# Shaping a nanobody interface against an Enterococcus DUF2187 protein

The target, a DUF2187 domain-containing protein from Enterococcus: MKALCIGQVITAKTVHGERVTGKVERLNEHTVVLSIDSSLERVVVSEKELKKQGWTWKKPHRKGSLNNGGSI

The starting binder, a nanobody of 119 residues: EVQLVESGGGLVQPGGSLRLSCAASGFTFSDYDMSWVRQAPGKGLEWVATIFVVGGLIDYVDSVKGRFTISRDNAKKSLYLQMNSLRAEDTAVYYCARDRKARGGKEYRGQGTLVTVSS

In silico complex, binder last:
Amino acid sequence: MKALCIGQVITAKTVHGERVTGKVERLNEHTVVLSIDSSLERVVVSEKELKKQGWTWKKPHRKGSLNNGGSI
Amino acid sequence: EVQLVESGGGLVQPGGSLRLSCAASGFTFSDYDMSWVRQAPGKGLEWVATIFVVGGLIDYVDSVKGRFTISRDNAKKSLYLQMNSLRAEDTAVYYCARDRKARGGKEYRGQGTLVTVSS
């Protein structure tokens, strides 16, 4: 298993079935968003597709319980 | 023919709000990921937000998170951008864009609507 990071360039099949090469812009819980070409377009790749390629990544966490409205 | 018509731009004070609309025609609106992009005076195009068909996924450029909300109404074939807590750096022409559905698909963009945030 290899760690996927923001800014990494990968080739993967999108949820629309298109095979693209793009830069990782966001790591969500069950999806990854890529930018392609000149960066005006975003596409989504599923966790299933990326696990098949041996990728894993740190999931975003929800904001935890706050003691006085702040967690920095 | 594909048409995208933006509206709702105007002059607003810093901290103010605007709601942009985009009326779409000439394609099956519910089949396409839709985006807002913007162009500040003298600058290139910047991606702002996308609302995806799959799972209702939404993503924003970091500079607008928590302030802007993209939404769509498939029955009305309309895309929206609610902009709150506006800043001078949000001044731009805002374009509604239809993202390509598959490889080789054509990207379309409307004529734009001007948002001016006067400091």

The site lay mostly on the target's strands. In the starting model, the binder's second complementarity-determining region (CDR2) covered a largely hydrophobic patch that included target V15, V33, V43 and V44, while its framework rested against target L40 and R42. Polar contacts completed the interface: CDR1 reached target H16, CDR3 met target E41, and binder D59 and D62 formed salt bridges with target R26. Numbering is sequential along each chain and follows no antibody scheme.

All structures and binding outcomes here were computed by modelling each variant with the target, and none was measured. Each change was made to the best design so far, called the parent sequence, and judged against it.

## The three binding loops

Variant F52L, assessed against the target, showed a predicted loss in affinity. In CDR2, F52 had lain across target V33, R42, V43 and V44, but with leucine the binder could not be placed reliably. The broad aromatic ring may have covered these strands in a way that a smaller, branched side chain could not.

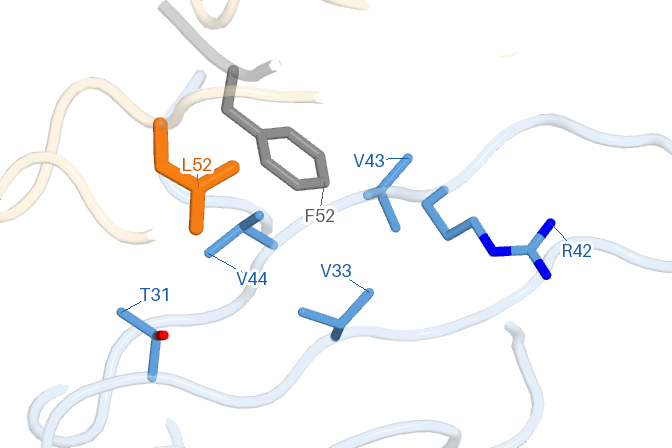
F52L is shown with the old side chain in gray, the new one in orange, and target T31, V33, R42, V43 and V44 in blue. Only one of the repeated predictions is pictured each time, with dashes for its possible hydrogen bonds; the text follows the consensus of the predictions, so the two can differ.

With D33E in CDR1, the complex was predicted to form less readily. Binder D33 had made a hydrogen bond to target H16, whereas the variant gave no dependable binding geometry. Glutamate keeps the charge and adds one methylene group, so the reach of the carboxylate probably mattered.

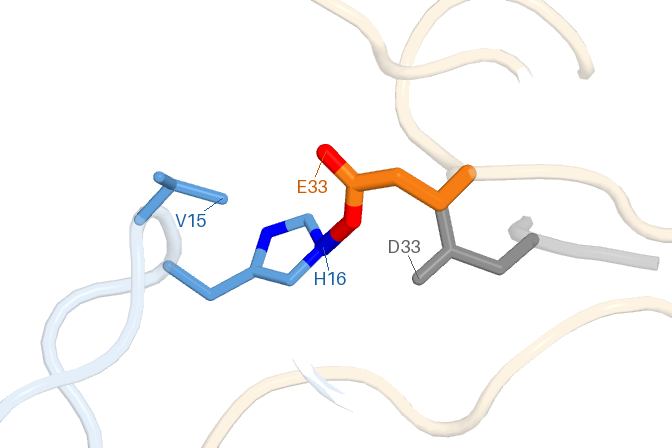
D33E is shown beside target V15 and H16.

G104I in CDR3 was predicted to be detrimental to binding. Binder G104 had no consistent contact with the target, and the variant's placement was uncertain, so contacts did not explain the loss. Glycine can adopt backbone angles that isoleucine cannot, and the loop may have needed that freedom.

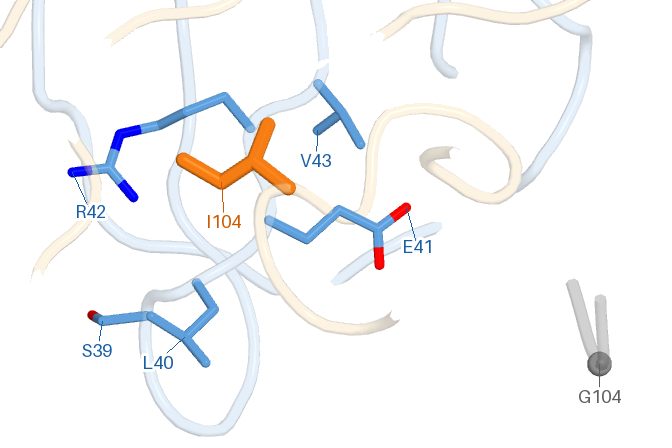
The G104I variant is overlaid on the earlier design's pose, near target S39, L40, E41, R42 and V43.

Modelling V54Y suggested far better binding to the target. In CDR2, V54 had touched only target V15; tyrosine kept that contact and extended to target T31. The larger ring plausibly buried more surface by spanning a target loop and a strand. Elsewhere, binder D99 came close to the like charge of target E41. V54Y was carried forward into the parent sequence.

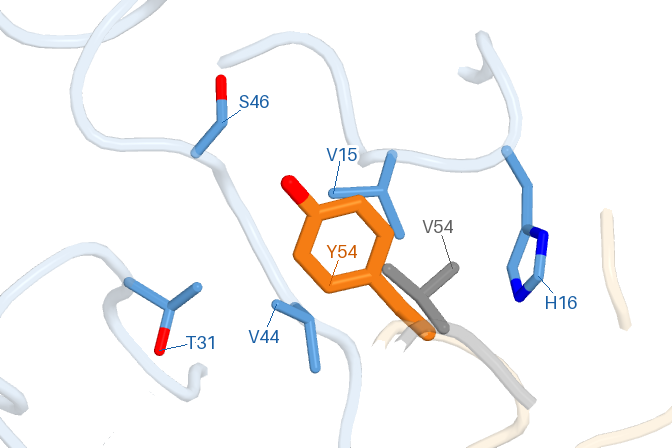
V54Y is shown with target V15, H16, T31, V44 and S46.

For the E107Q variant, binding was expected to be stronger than that of the parent sequence. In CDR3, E107 had sat near two other acids, target D37 and E41. Glutamine, similar in size but neutral, instead formed a hydrogen bond to the backbone of target L40, probably trading repulsion for attraction. Binder I58 also gained a backbone hydrogen bond to target R26. The parent sequence now carried V54Y+E107Q.

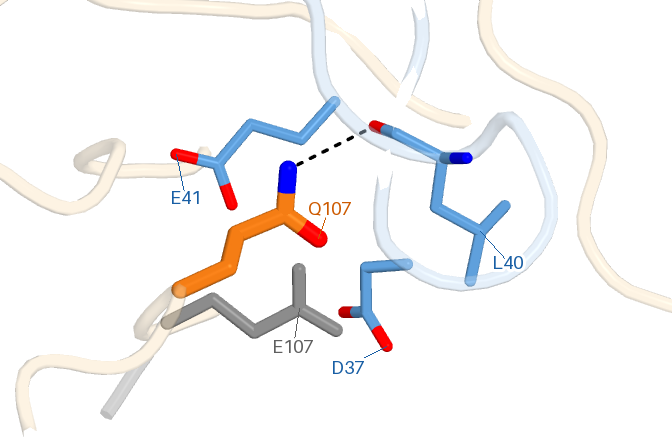
E107Q is shown with target D37, L40 and E41.

## The CDR1 edge and the CDR2 patch

The predicted verdict on D31K was that binding held steady. Binder D31 only grazed target H16, and lysine did the same. That a full charge reversal mattered so little suggested that this CDR1 position lay outside the working interface. The change was not kept.

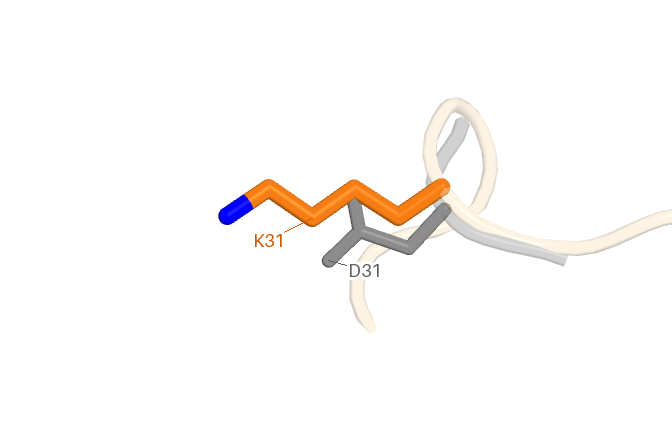
D31K is shown with no target residue close enough to draw.

Variant L57Y showed a large loss in computed affinity. In the parent sequence, this CDR2 leucine nestled against target T31, V44 and I72. Tyrosine retained the first two contacts but lost I72, while binder Y54 picked up target V44. The long, rigid side chain may have fitted poorly in a space that suited leucine.

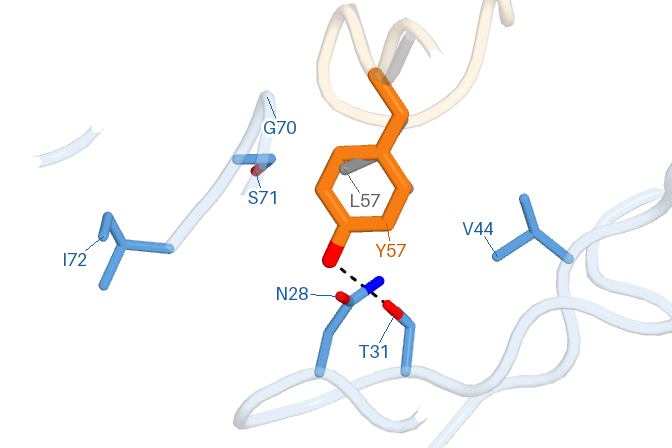
L57Y is shown with target residues including N28, T31, V44 and I72.

With Y54N, the complex was predicted to form far less readily. Asparagine still reached target V15 but lost target T31, and the backbone hydrogen bond from binder I58 to target R26 disappeared. Both valine and asparagine had thus fallen short of T31, supporting the inference that tyrosine's advantage came from its size and reach.

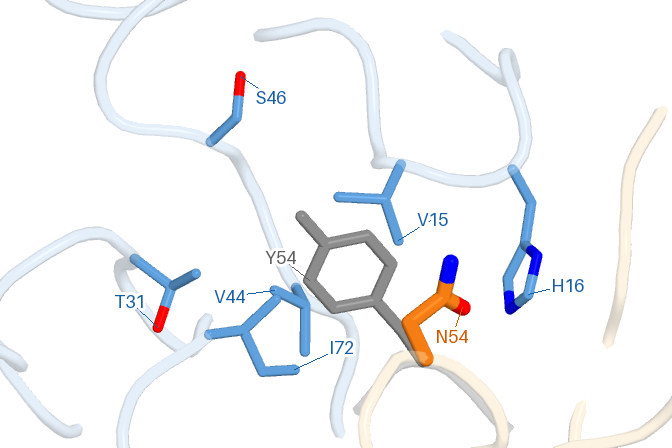
Y54N is shown with target V15, H16, T31, V44, S46 and I72.

Relative to the parent sequence, L57F was predicted to be detrimental. Phenylalanine kept target I72 but gave up target T31 and V44, and binder Y54 again gained a contact with V44. Neither aromatic residue had reproduced leucine's packing, which suggested that the ring itself was awkward here, with or without a hydroxyl.

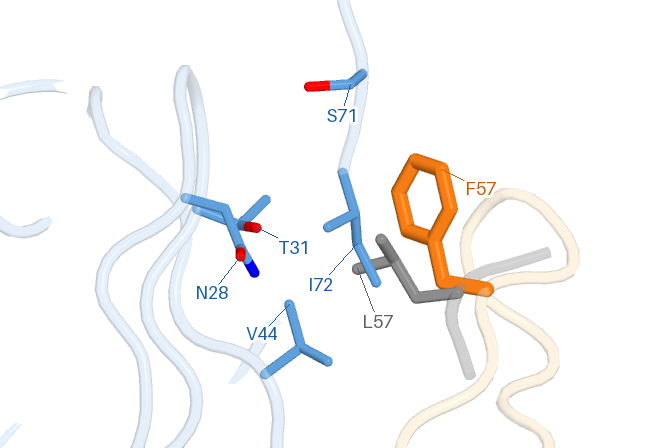
L57F is shown with target N28, T31, V44, S71 and I72.

## Polar and charged side chains across the interface

Modelling D99P in CDR3 suggested essentially unchanged binding. Binder D99 had pressed against target E41 despite their shared negative charge, whereas proline scarcely reached it. Binder Q107 gained a hydrogen bond to E41, but packing was lost between binder D33 and target H16 and between binder R100 and target I36. These losses may have offset any relief from repulsion, and D99 was retained.

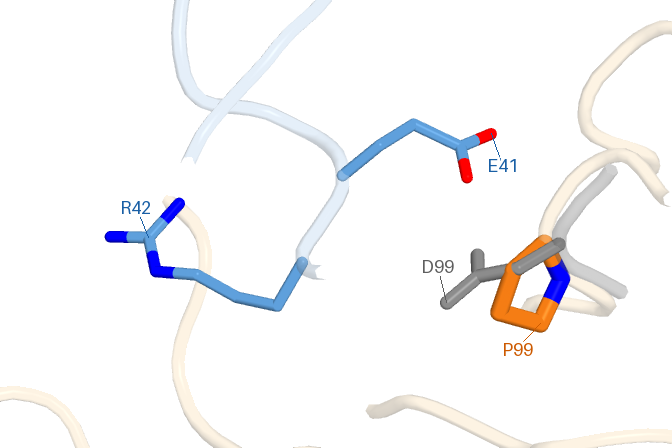
D99P is shown beside target E41 and R42.

For the D31S variant, binding was expected to be on par with that of the parent sequence. Serine, like aspartate, made only glancing contact with target H16. Removing the charge had no more effect than reversing it, as would be expected of a side chain facing mostly solvent.

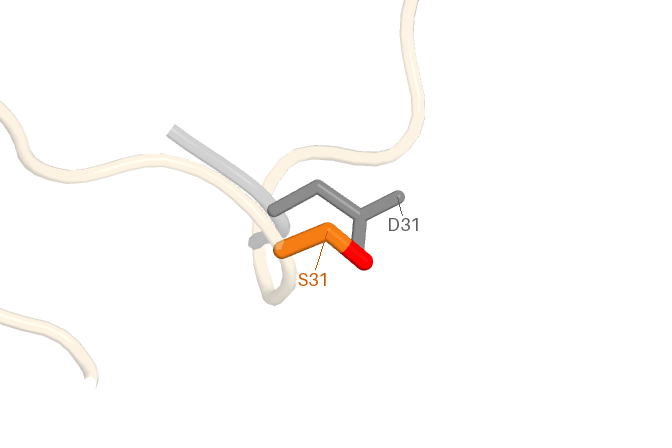
D31S is shown without target residues, as none lay close enough.

The predicted verdict on Q107R was that binding worsened. Arginine preserved glutamine's hydrogen bond to the backbone of target L40, added a salt bridge to target D37, and packed against target L40 and E41. Elsewhere, however, binder I58 lost its hydrogen bond to target R26, and binder R100 and K101 lost their packing against target I36 and H16, respectively. Accommodating the longer side chain may have cost more across the interface than it gained locally.

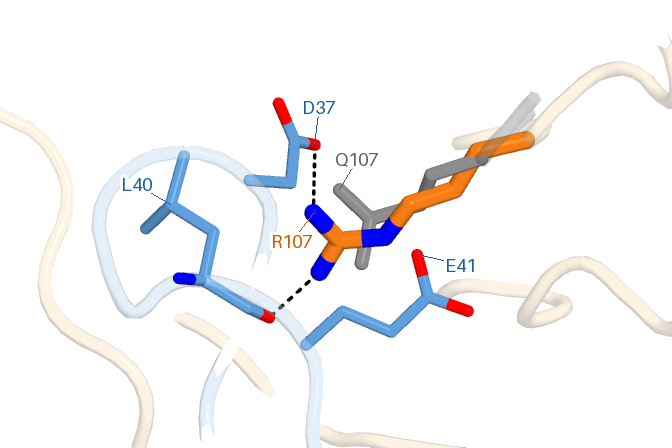
Q107R is shown with target D37, L40 and E41.

Variant L57E showed a large predicted loss in affinity. Hydrogen bonds to target N28 and T31 replaced leucine's packing against target T31, V44 and I72, and the bond from binder I58 to target R26 was lost. A carboxylate is costly to remove from water, and the new polar contacts probably could not repay both that cost and the lost hydrophobic packing.

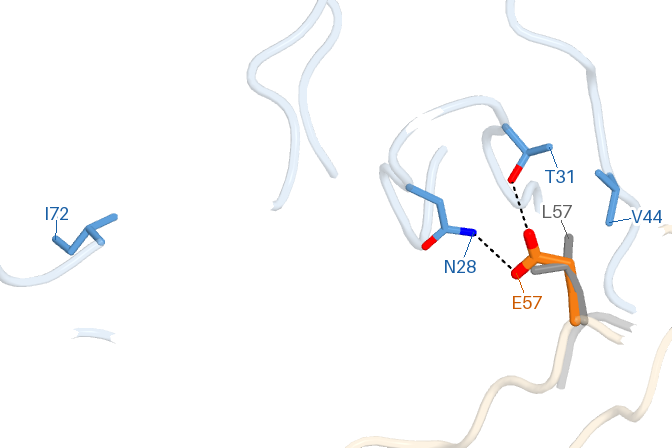
L57E is shown with target N28, T31, V44 and I72.

With D31E, the complex was predicted to form about as readily as before. The longer acid still only brushed target H16. Lysine, serine and glutamate had all been tolerated at binder position 31 without benefit, so the parent sequence kept aspartate.

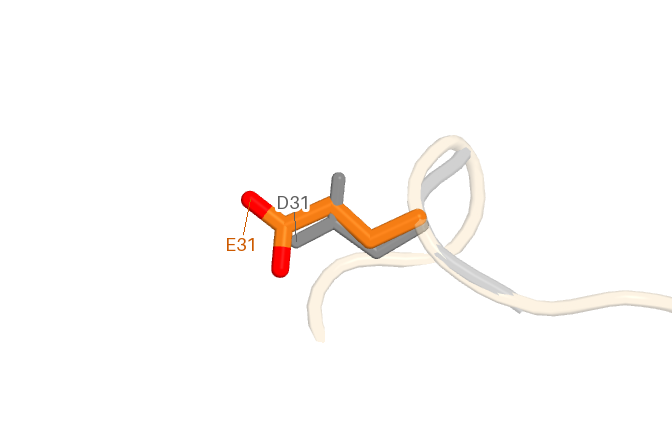
D31E is shown with no target residue near enough to include.

D33G was predicted to be detrimental to binding. Binder D33 had both packed against target H16 and formed a hydrogen bond to it, while glycine made no lasting contact. Binder K101 also lost its packing against H16, and binder I58 its bond to target R26. Together with D33E, this suggested that the position needed a polar side chain of aspartate's length.

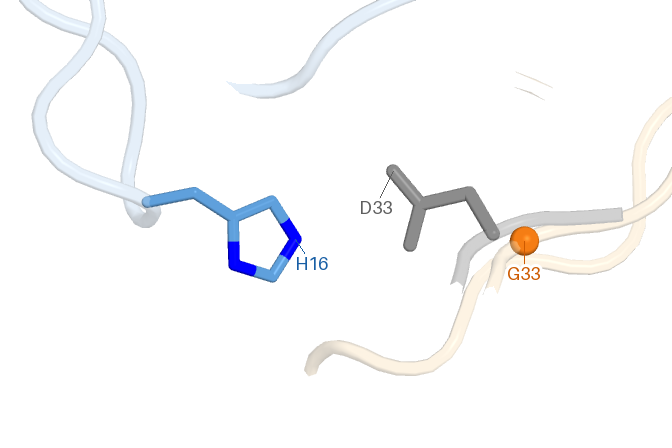
D33G is shown beside target H16.

## Packing along CDR3 and CDR2

Modelling A102L suggested little or no change in binding. In CDR3, A102 had skimmed target E18, and leucine made similarly faint contact with target H16 and E18. The added hydrophobic bulk apparently found no surface to settle against, and the change was not kept.

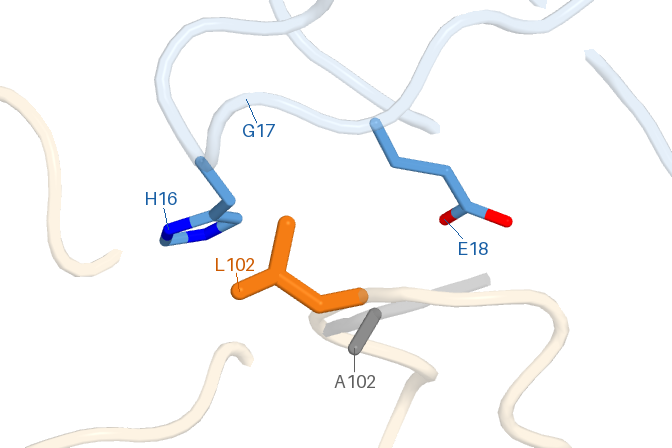
A102L is shown with target H16, G17 and E18.

For the L57V variant, binding was expected to be weaker than that of the parent sequence. Valine held on to target V44 but no longer reached target T31 or I72. Binder R103 gained packing against target E18, while binder I58 lost its bond to target R26. Valine is hydrophobic but shorter than leucine, so shape again seemed to matter alongside chemistry.

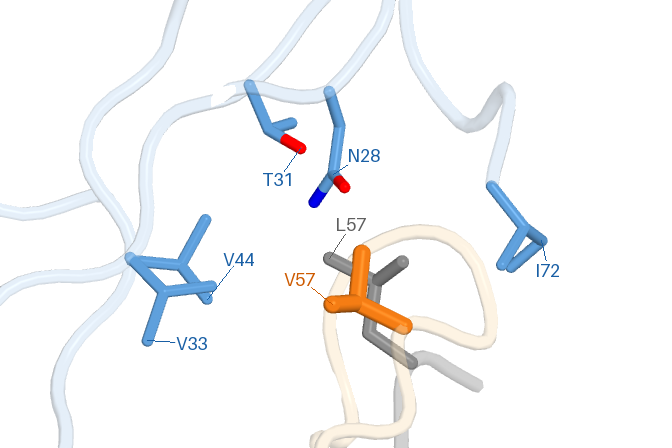
L57V is shown with target N28, T31, V33, V44 and I72.

The predicted verdict on K101Y in CDR3 was steady binding. Lysine had rested against target H16, whereas tyrosine only grazed target H16 and E18. The bond from binder I58 to target R26 was lost here too, which suggested that its absence alone could not explain the weaker variants. K101 stayed in the parent sequence.

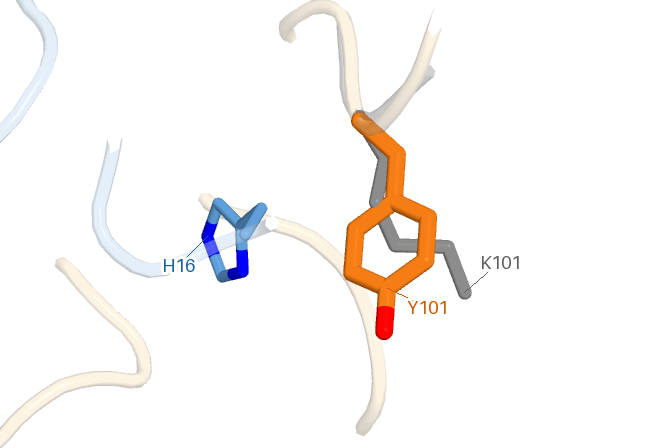
K101Y is shown beside target H16.

Variant D99I showed a large loss in computed affinity. Isoleucine still packed against target E41 and removed the pairing of like charges. The neighboring binder residue R100, however, lost its salt bridge to target E18, its packing against target I36 and its backbone hydrogen bond to target E41. Since uncharged proline had been tolerated, the likelier cause was isoleucine's branched bulk displacing R100, rather than the loss of the acid.

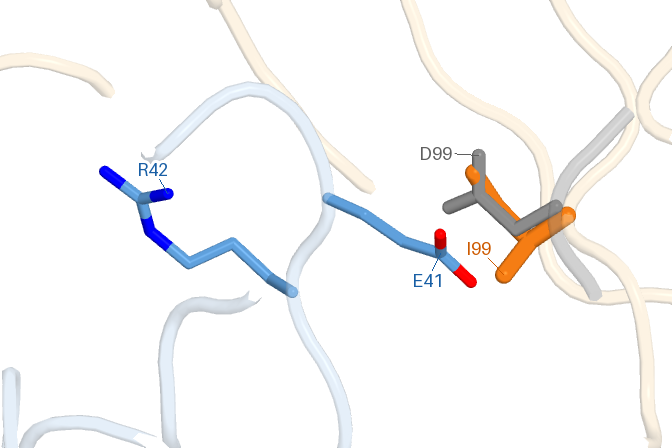
D99I is shown with target E41 and R42.

## The interface as a whole

The best design was V54Y+E107Q. Its interface was modelled with confidence, and it was predicted to bind far better than the starting nanobody.

Its sequence: EVQLVESGGGLVQPGGSLRLSCAASGFTFSDYDMSWVRQAPGKGLEWVATIFVYGGLIDYVDSVKGRFTISRDNAKKSLYLQMNSLRAEDTAVYYCARDRKARGGKQYRGQGTLVTVSS

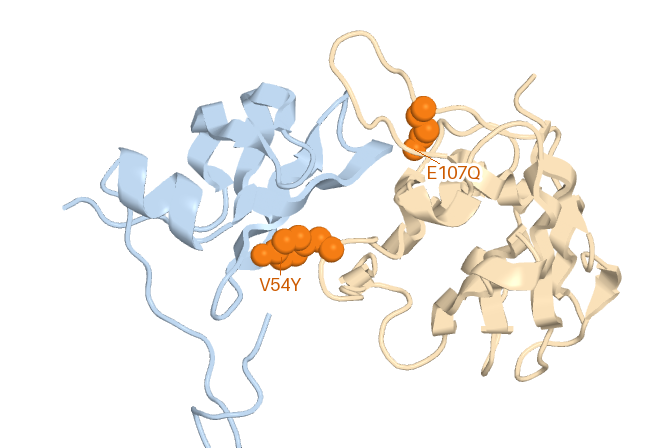
The whole final complex is shown with the target in pale blue, the binder in pale orange, and the side chains changed by V54Y+E107Q as orange spheres.

The predictions favored a binder whose CDR2 closely fitted the target's hydrophobic patch. That meant an aromatic F52 over target R42, V43 and V44, a large Y54 spanning target V15 and T31, and L57 against target T31, V44 and I72. Smaller residues at binder positions 52 and 54 fared worse, as did aromatic, shorter or acidic ones at 57. Binder L45 and W47 against target L40, and the salt bridge from binder D59 to target R26, persisted but were never varied.

Around that patch, the predictions favored the short acid D33 of the binder against target H16, and a neutral amide at binder position 107 beside target D37 and E41, where both glutamate and arginine did less well. Binder positions 31, 101 and 102 tolerated the changes tried but offered no gain. Within CDR3, the models argued against isoleucine at 104 or 99, and for leaving binder R100 free to engage target E18, I36 and E41.